# A nanobody interface with a DUF4926 domain-containing protein

A valine on a β-strand of the target, a DUF4926 domain-containing protein, offers the starting nanobody both a backbone to pair with and a side chain to pack against. Acidic residues lie around it.

Target sequence: MTEEDPKQEHSDFAGEFTEDGVTVLVDIFRPAGSTGGWSLEVIDQDEGLTVWEELFATDREAYEEFLATVERDGIRSFLEEPETPLH

Starting nanobody: DVQLVESGGGLVQPGGSLRLSCAASGRTSSNYLMGWFRQAPGKEREFIGAILISRGRIYYAVSEKGRFTISRDNSKNTLYLQMNSLRPEDTAVYYCAAGKGGIRITSASYYDYWGQGTLVTVSS

This is the structural model for those sequences.
């Protein structure tokens, strides 16, 4: 089974976002024809993927959560963190 | 708490295939992310791929294109890794891991539960 969703509706809020020399790809989407919530995912320039488990009632709310994360934690918070804390 | 047990590792010749299994038990009612990592001697753990269990959405590392396939048995809480066209550089201990969504899923530090690992050796 191909794991690409065959039909997705992508929000107009989706797209590249650049701040402080860092560009990420913000994706906000739901199955086409769905009345369910919107997914939020971010792909960073180090090929890392950040996934929100929460679905958002509106695409605007998903984008606002992305912006809040950037403001709260900085856009570099999407990039690779130190991998191996001791214990 | 979730317990994870990997199986299916072993010695295989280059070009061969193996299917690894990860049996999950314990408290699995949360929306968990399950994934596969591997660690070659002297290297850091490397992300292979993961499934977001609540939605069945599967993610792969960009570097693992086309040779590895993740699947899940919906009825048995078991995650699989099908590995084809194996090469000596695939030699590693393969780990199953579980964590919550809303994390950087490619980073091992965000997974709370780990299996003991299963060794895959690719050699003539």
């Amino acid at each position: 089974m191909t794991e690409e969703d065959p039909k997705q509706e992508h929000s107009d809020f989706a797209g590249e976002f650049t701040e402080d020399g860092v560009t990420v790809l913000v994706d906000i989407f739901r199955p086409a024809g769905s009345t369910g919530g919107w997914s939020l995912e971010v792909i960073d320039q180090d090929e890392g993927l950040t996934v929100w488990e929460e679905l958002f009632a509106t695409d605007r709310e998903a984008y606002e959560e992305f912006l809040a994360t950037v403001e709260r934690d900085g856009i570099r918070s999407f990039l690779e963190e130190p991998e191996t804390p001791l214990h | 708490d979730v317990q994870l047990v990997e199986s299916g590792g072993g010695l295989v010749q280059p070009g061969g295939s193996l299917r690894l299994s990860c049996a999950a038990s314990g408290r699995t009612s949360s929306n968990y992310l399950m994934g596969w990592f591997r660690q070659a001697p002297g290297k850091e753990r490397e992300f292979i791929g993961a499934i977001l269990i609540s939605r069945g959405r599967i993610y792969y590392a960009v570097s693992e294109k086309g040779r590895f396939t993740i699947s899940r048995d919906n009825s048995k809480n078991t995650l699989y890794l099908q590995m084809n066209s194996l090469r000596p550089e695939d030699t590693a201990v393969y780990y199953c891991a579980a964590g919550k969504g809303g994390i950087r899923i490619t980073s091992a530090s965000y997974y709370d539960y780990w299996g003991q690992g299963t060794l895959v050796t690719v050699s003539s």

Structures and changes in binding alike are computational predictions, and none is confirmed by measurement. Numbering is sequential along each chain and follows no antibody scheme. Each round alters the best design so far, and its substitutions are carried forward only where stated.

## The CDR1 edge and CDR3

Round 1 makes Asn31→Thr in CDR1, where the asparagine only grazes target Glu53. As a result, predicted affinity holds. Thr31 makes no lasting contact, suggesting that the original one contributes little.

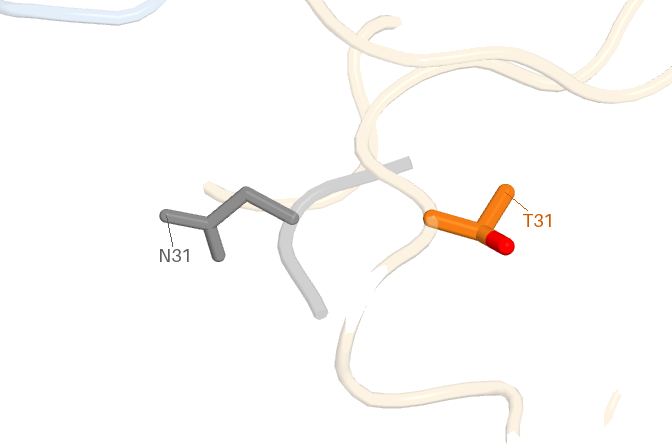
Asn31→Thr, with the old binder laid onto the new pose, the old side chain gray and the new one orange; target residues, blue in other close-ups, are too distant to appear. Here and below, any dashes link polar atoms that lie close in one sampled model; the discussion ignores those that don't recur across predictions.

Round 2 combines Ile103→Leu, Ser109→Gly and Tyr110→His in CDR3. Of the old residues, only Ile103 engages the target, through a backbone hydrogen bond with Val51. The combination is predicted to help binding and is carried forward. Leu103 keeps that bond, the other two positions still lack steady contacts, and binder Thr106 gains packing against target Leu49. No single substitution can be credited.

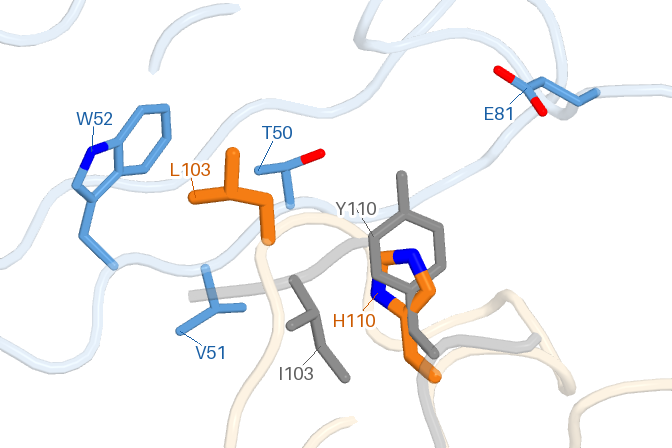
Ile103→Leu and Tyr110→His, with target Thr50, Val51, Trp52 and Glu81.

Round 3 pairs Arg104→His with Ser107→Lys. Arg104 forms salt bridges with target Asp44 and Glu80, hydrogen-bonds to the Phe78 backbone and lies against Leu79 and Glu80. Binder Ser107 hydrogen-bonds to that same glutamate. So altered, the nanobody is expected to bind less readily. His104 contacts target Thr50, Ser77 and Phe78, and Lys107 forms a salt bridge with target Glu81, but these apparently cannot replace the arginine's charge pairing.

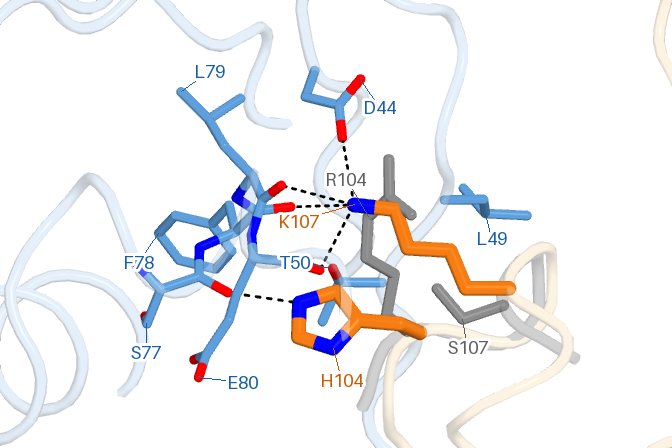
Arg104→His and Ser107→Lys, with target Asp44, Thr50, Ser77, Phe78 and Glu80.

## The loops along the target strand and its acidic flanks

Round 4 makes Arg55→Lys, Arg57→Lys and Arg104→His. In CDR2, Arg55 hydrogen-bonds to target Ser39 and the Trp52 backbone and rests on target Leu55, while Arg57 lies against target Phe29 and pairs with Glu41. Arg104 bridges target Asp44 and Glu80. With these substitutions, predicted affinity falls sharply, and no reliable binding pose emerges. Lysine keeps the charge but lacks arginine's flat, hydrogen-bonding guanidinium group, which may compound the change at position 104.

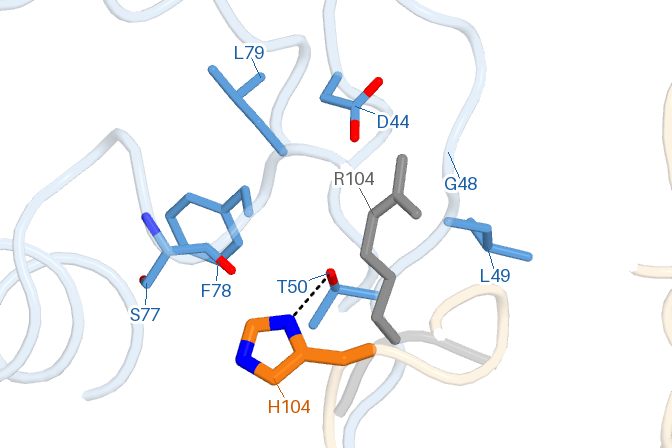
Arg104→His, with target Asp44, Thr50, Phe78 and Leu79.

Round 5 introduces Gly101→Tyr, Gly102→Trp and Ile105→Phe. Both glycines brush target Glu53, and Gly102 also Val51. Binder Ile105 pairs with the backbone of target Leu49 and packs against Leu49 and Val51. This set severely hurts modelled binding. The nanobody cannot be placed with confidence, perhaps because the added rings crowd a loop running close to the target strand.

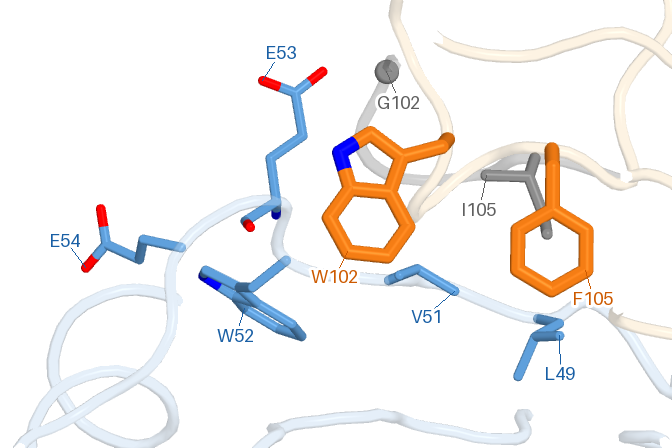
Gly102→Trp and Ile105→Phe, laid onto the earlier design's pose, with target Leu49, Val51, Trp52 and Glu53.

Round 6 tests Arg104→Gln alone, at the residue bridging target Asp44 and Glu80. The nanobody is now predicted to bind far less readily, and its pose is uncertain. Glutamine can donate hydrogen bonds but is shorter and neutral, so charge and reach probably matter here.

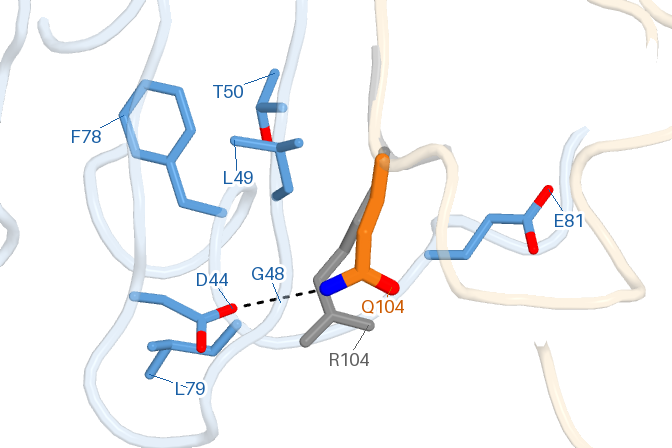
Arg104→Gln, with target Asp44, Phe78, Leu79 and Glu81.

Round 7 makes Ile58→Tyr and Leu103→Phe. Ile58 has no steady partner, and Leu103 bonds to target Val51 through its backbone. The resulting computed affinity is about the same. Tyr58 stays unengaged and Phe103 keeps the backbone bond, which may explain the tolerance, although binder Val62 and Thr106 lose packing against target Glu47 and Leu49, respectively.

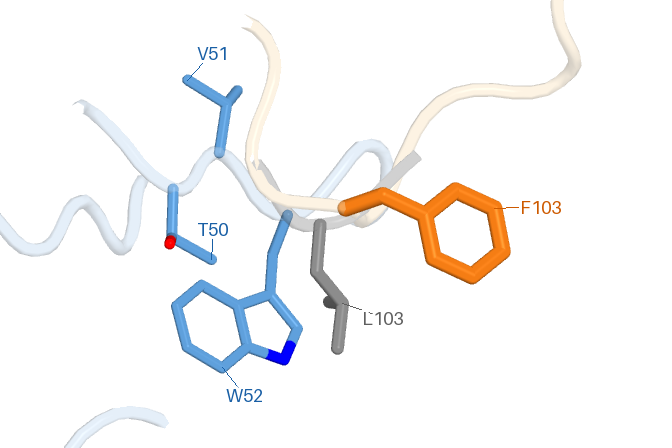
Leu103→Phe beside target Thr50, Val51 and Trp52.

Round 8 combines Arg57→Gln, Tyr59→Trp and Arg104→Tyr. Arg57 and Tyr59 share target Glu41 as a polar partner, Tyr59 also covers target Leu49 and Val51, and Arg104 pairs with target Asp44 and Glu80. The combination is predicted to hurt binding greatly. No dependable pose remains, plausibly because salt bridges disappear from both loops at once.

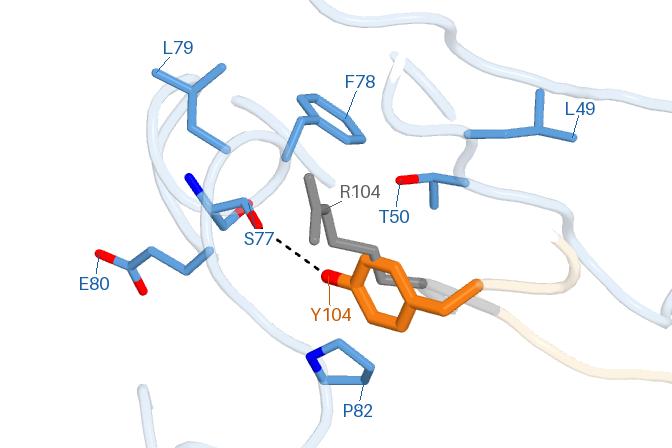
Arg104→Tyr, with target Thr50, Phe78, Glu80 and Pro82.

Round 9 makes Tyr32→Lys, Arg55→Ala and Ile58→Thr. Tyr32 leans on target Glu53, Arg55 engages target Ser39, Trp52 and Leu55, and binder Ile58 has no regular contact. This variant is expected to bind less readily. The pose shifts, and Lys32 gains a salt bridge with target Glu53, while Ala55 and Thr58 hold no steady contact. Losing the arginine's hydrogen bonds may outweigh the new charge pair.

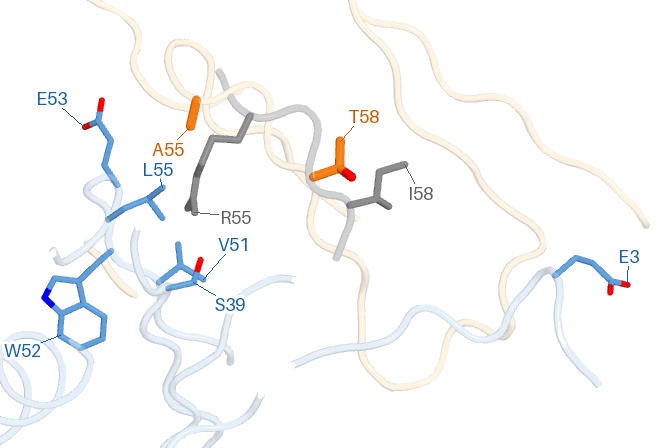
Arg55→Ala and Ile58→Thr, with target Glu3, Ser39, Trp52 and Leu55.

## CDR3 and the neighbouring helices

Round 10 isolates Arg104→Tyr, replacing the partner of target Asp44 and Glu80. As a result, predicted affinity decreases steeply, and the model settles on no trustworthy pose. A neutral ring, even with a hydroxyl, seems a poor substitute for a cation between carboxylates.

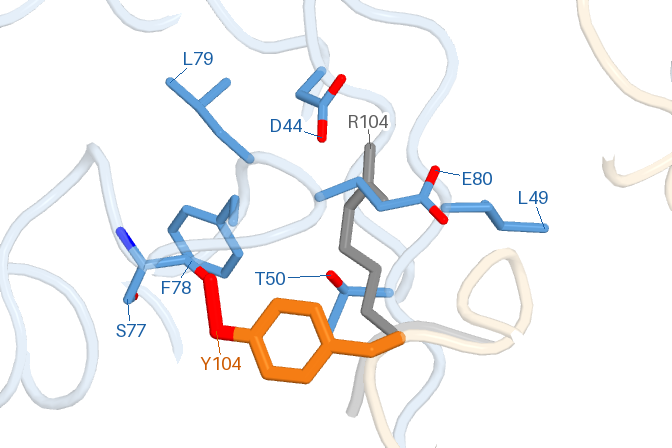
Arg104→Tyr, with target Asp44, Phe78, Leu79 and Glu80.

Round 11 turns to Arg104→Pro, at the same salt-bridging position. It is predicted to damage binding severely, and the complex is poorly defined. Proline removes the charge, as glutamine and tyrosine do, and may also constrain the backbone next to binder Ile105.

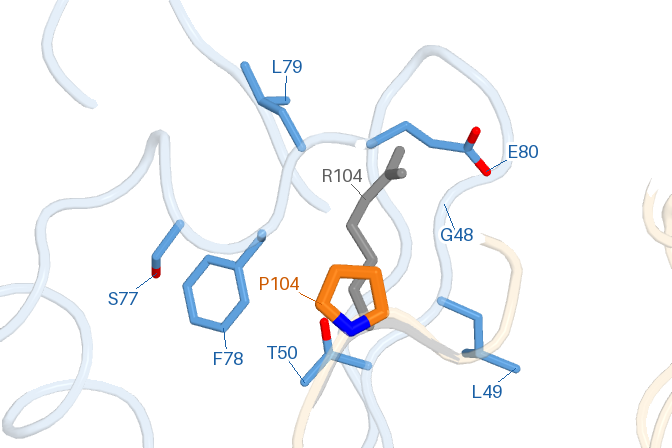
Arg104→Pro, with target Leu49, Thr50, Phe78 and Glu80.

Round 12 makes Gly102→Arg, where the glycine only skims target Val51 and Glu53. The nanobody is now predicted to bind far more readily, and this becomes the best design so far. Arg102 lies against target Thr50 and Trp52 and forms a salt bridge with Asp73, apparently outweighing the like charge of nearby target Arg72. Binder Leu33 gains packing against target Val51 and binder Gly101 a backbone bond with target Glu53, while binder Thr106 releases target Leu49. A long, flexible side chain probably suits this position because it can cover the tryptophan and still reach the aspartate.

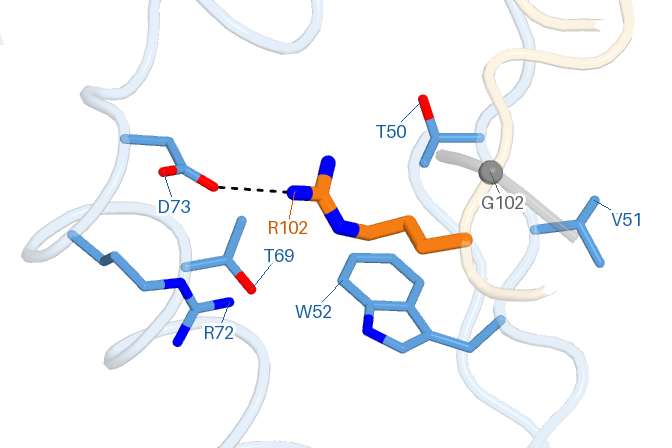
Gly102→Arg, with the old binder laid onto the new pose, near target Thr50, Trp52, Arg72 and Asp73.

Round 13 pairs Ile105→Met with Ser107→Arg. Ile105 sits on target Leu49 and Val51, and Ser107 hydrogen-bonds to target Glu80. With both changes, computed affinity decreases. Met105 keeps the isoleucine's contacts and Arg107 forms a salt bridge with target Glu81, but the pose moves. Binder Arg55 trades its bonds to the target's Trp52 and Glu53 backbone for contacts with Pro31 and Gly37, and binder Tyr59 leaves target Val51. This rearrangement may account for the loss.

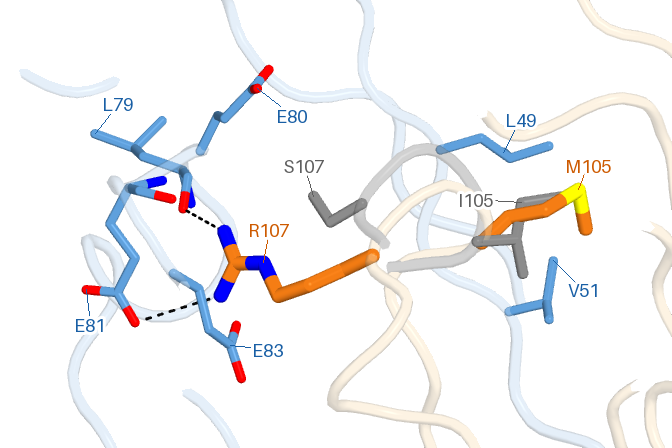
Ile105→Met and Ser107→Arg, with target Leu49, Val51, Glu80 and Glu81.

## CDR2 and the target strands

Round 14 makes Leu33→Asn and Arg55→Ser. Leu33 touches target Val51, while Arg55 bonds to the backbone of target Trp52 and Glu53 and rests on target Leu55. The pair is predicted to hurt binding greatly. In a shifted pose, Asn33 scarcely reaches target Val51 and Ser55 lies against target Phe29. Binder Tyr59 also loses the valine, although binder Leu52 moves onto it. Lost hydrogen bonds and altered nonpolar packing could both contribute.

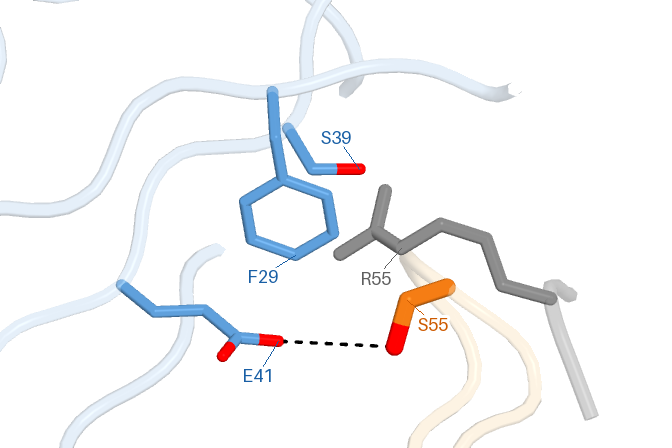
Arg55→Ser, with the old binder laid onto the new pose, near target Phe29, Ser39 and Glu41.

Round 15 tests Arg57→Asn, where the arginine packs against target Phe29 and forms a salt bridge with Glu41. The nanobody is now expected to bind less readily. Asn57 hardly reaches either residue, suggesting that this position benefits from length and positive charge.

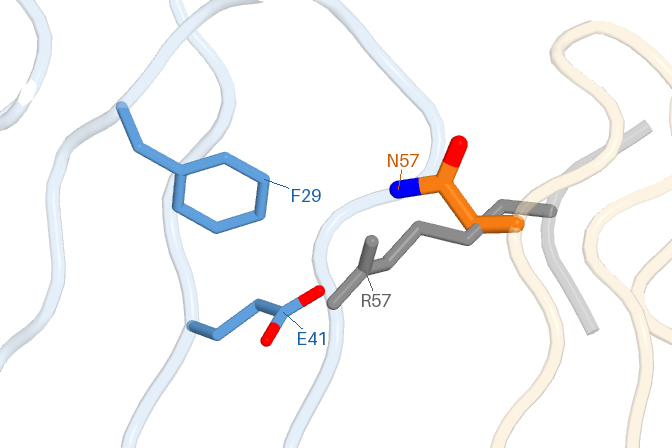
Arg57→Asn beside target Phe29 and Glu41.

Round 16 combines Arg55→Lys, Leu103→Ile and Thr106→Tyr. Arg55 engages target Trp52, Glu53 and Leu55, Leu103 pairs with the target's Val51 backbone, and Thr106 touches target Gly48. As a result, predicted affinity drops sharply. Lys55 keeps the Trp52 and Leu55 contacts but exchanges target Glu53 for Ser39, Ile103 keeps its bond, and Tyr106 contacts target Met1, Gly48 and Leu49. Binder Glu44 also approaches the like-charged target Glu83. These contacts do not readily explain so large a loss.

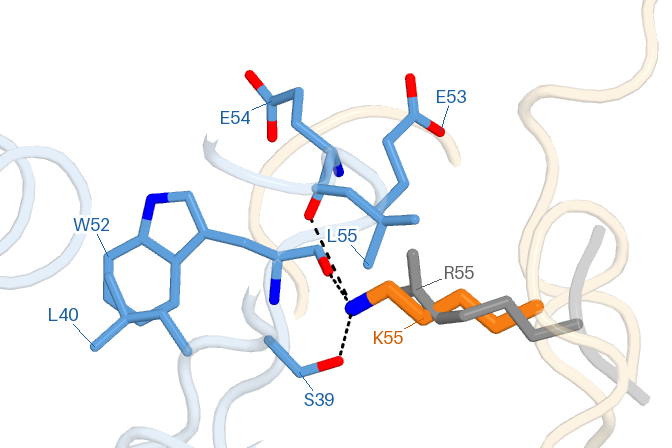
Arg55→Lys, with target Ser39, Trp52, Glu53 and Leu55.

## CDR1 and the CDR3 backbone

Round 17 makes Asn31→Met and Gly101→Gln. Both old residues meet target Glu53, Asn31 by packing and Gly101 through a backbone hydrogen bond. The pair strongly impairs modelled binding. Met31 has no stable contact, Gln101 loses the bond, and binder Leu33 leaves target Val51. A side chain at position 101 may disturb a close approach that glycine allows, though its effect is not isolated.

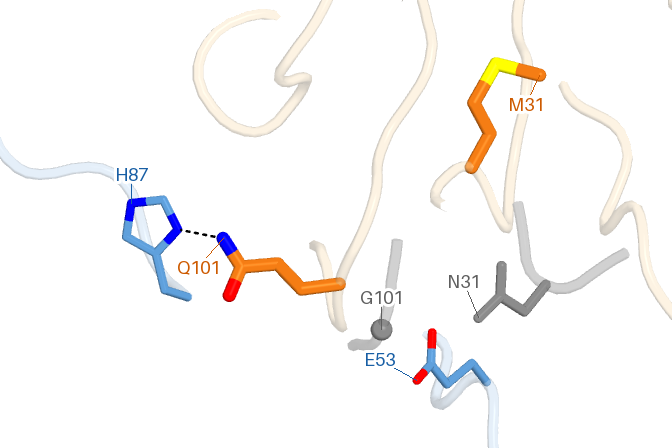
Gly101→Gln and Asn31→Met, with target Glu53 and His87.

Round 18 pairs Ser29→Phe with Leu103→Ile. Ser29 has no steady target contact, and Leu103 pairs with the backbone of target Val51. The nanobody is now predicted to bind more readily, and both substitutions are kept. Binder Phe29 remains unengaged, Ile103 preserves the backbone bond, and Arg55 regains a hydrogen bond to target Ser39. Contacts at the substituted positions do not explain the gain, which may be indirect.

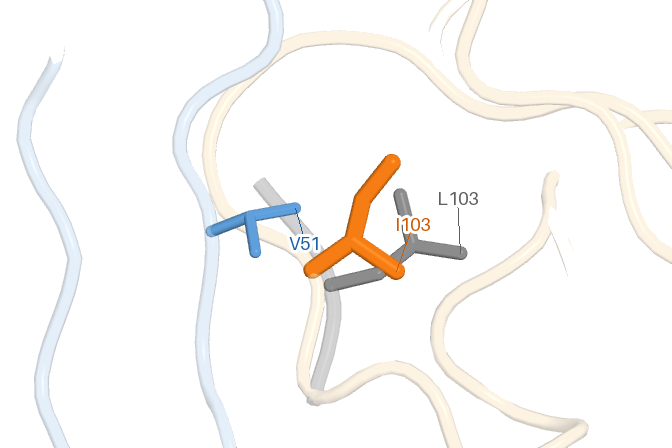
Leu103→Ile beside target Val51.

## The whole interface

The design from round 18 is the best overall, with a confidently modelled interface and far better predicted binding than the start. It carries Ser29→Phe, Gly102→Arg, Ser109→Gly and Tyr110→His, with position 103 restored to isoleucine.

Final nanobody: DVQLVESGGGLVQPGGSLRLSCAASGRTFSNYLMGWFRQAPGKEREFIGAILISRGRIYYAVSEKGRFTISRDNSKNTLYLQMNSLRPEDTAVYYCAAGKGRIRITSAGHYDYWGQGTLVTVSS

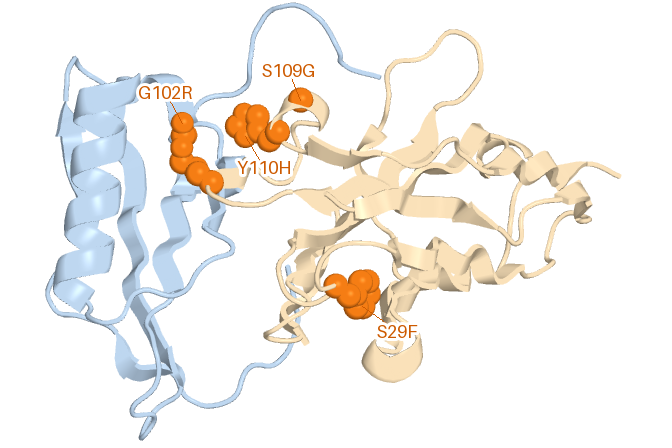
The final complex, with the target pale blue, the binder pale orange and side chains that differ from the start as orange spheres.

The predictions favor a CDR3 whose backbone at positions 101, 103 and 105 pairs with target Glu53, Val51 and Leu49, while binder Leu33, Tyr59 and Ile105 cover that strand's nonpolar side chains. Around this core they favor long, positive side chains: Arg102 for target Trp52 and Asp73, Arg104 for target Asp44 and Glu80, and Arg57 for target Phe29 and Glu41. Arg55, bonded to target Ser39 and the Trp52–Glu53 backbone, also appears preferred, as does glycine at binder position 101, although both are tested only in combinations. Position 103 accepts several hydrophobic side chains.

The predictions disfavor neutral replacements for Arg104 or Arg57, several added aromatic rings along the paired stretch of CDR3, and new peripheral salt bridges gained at the expense of the central contacts.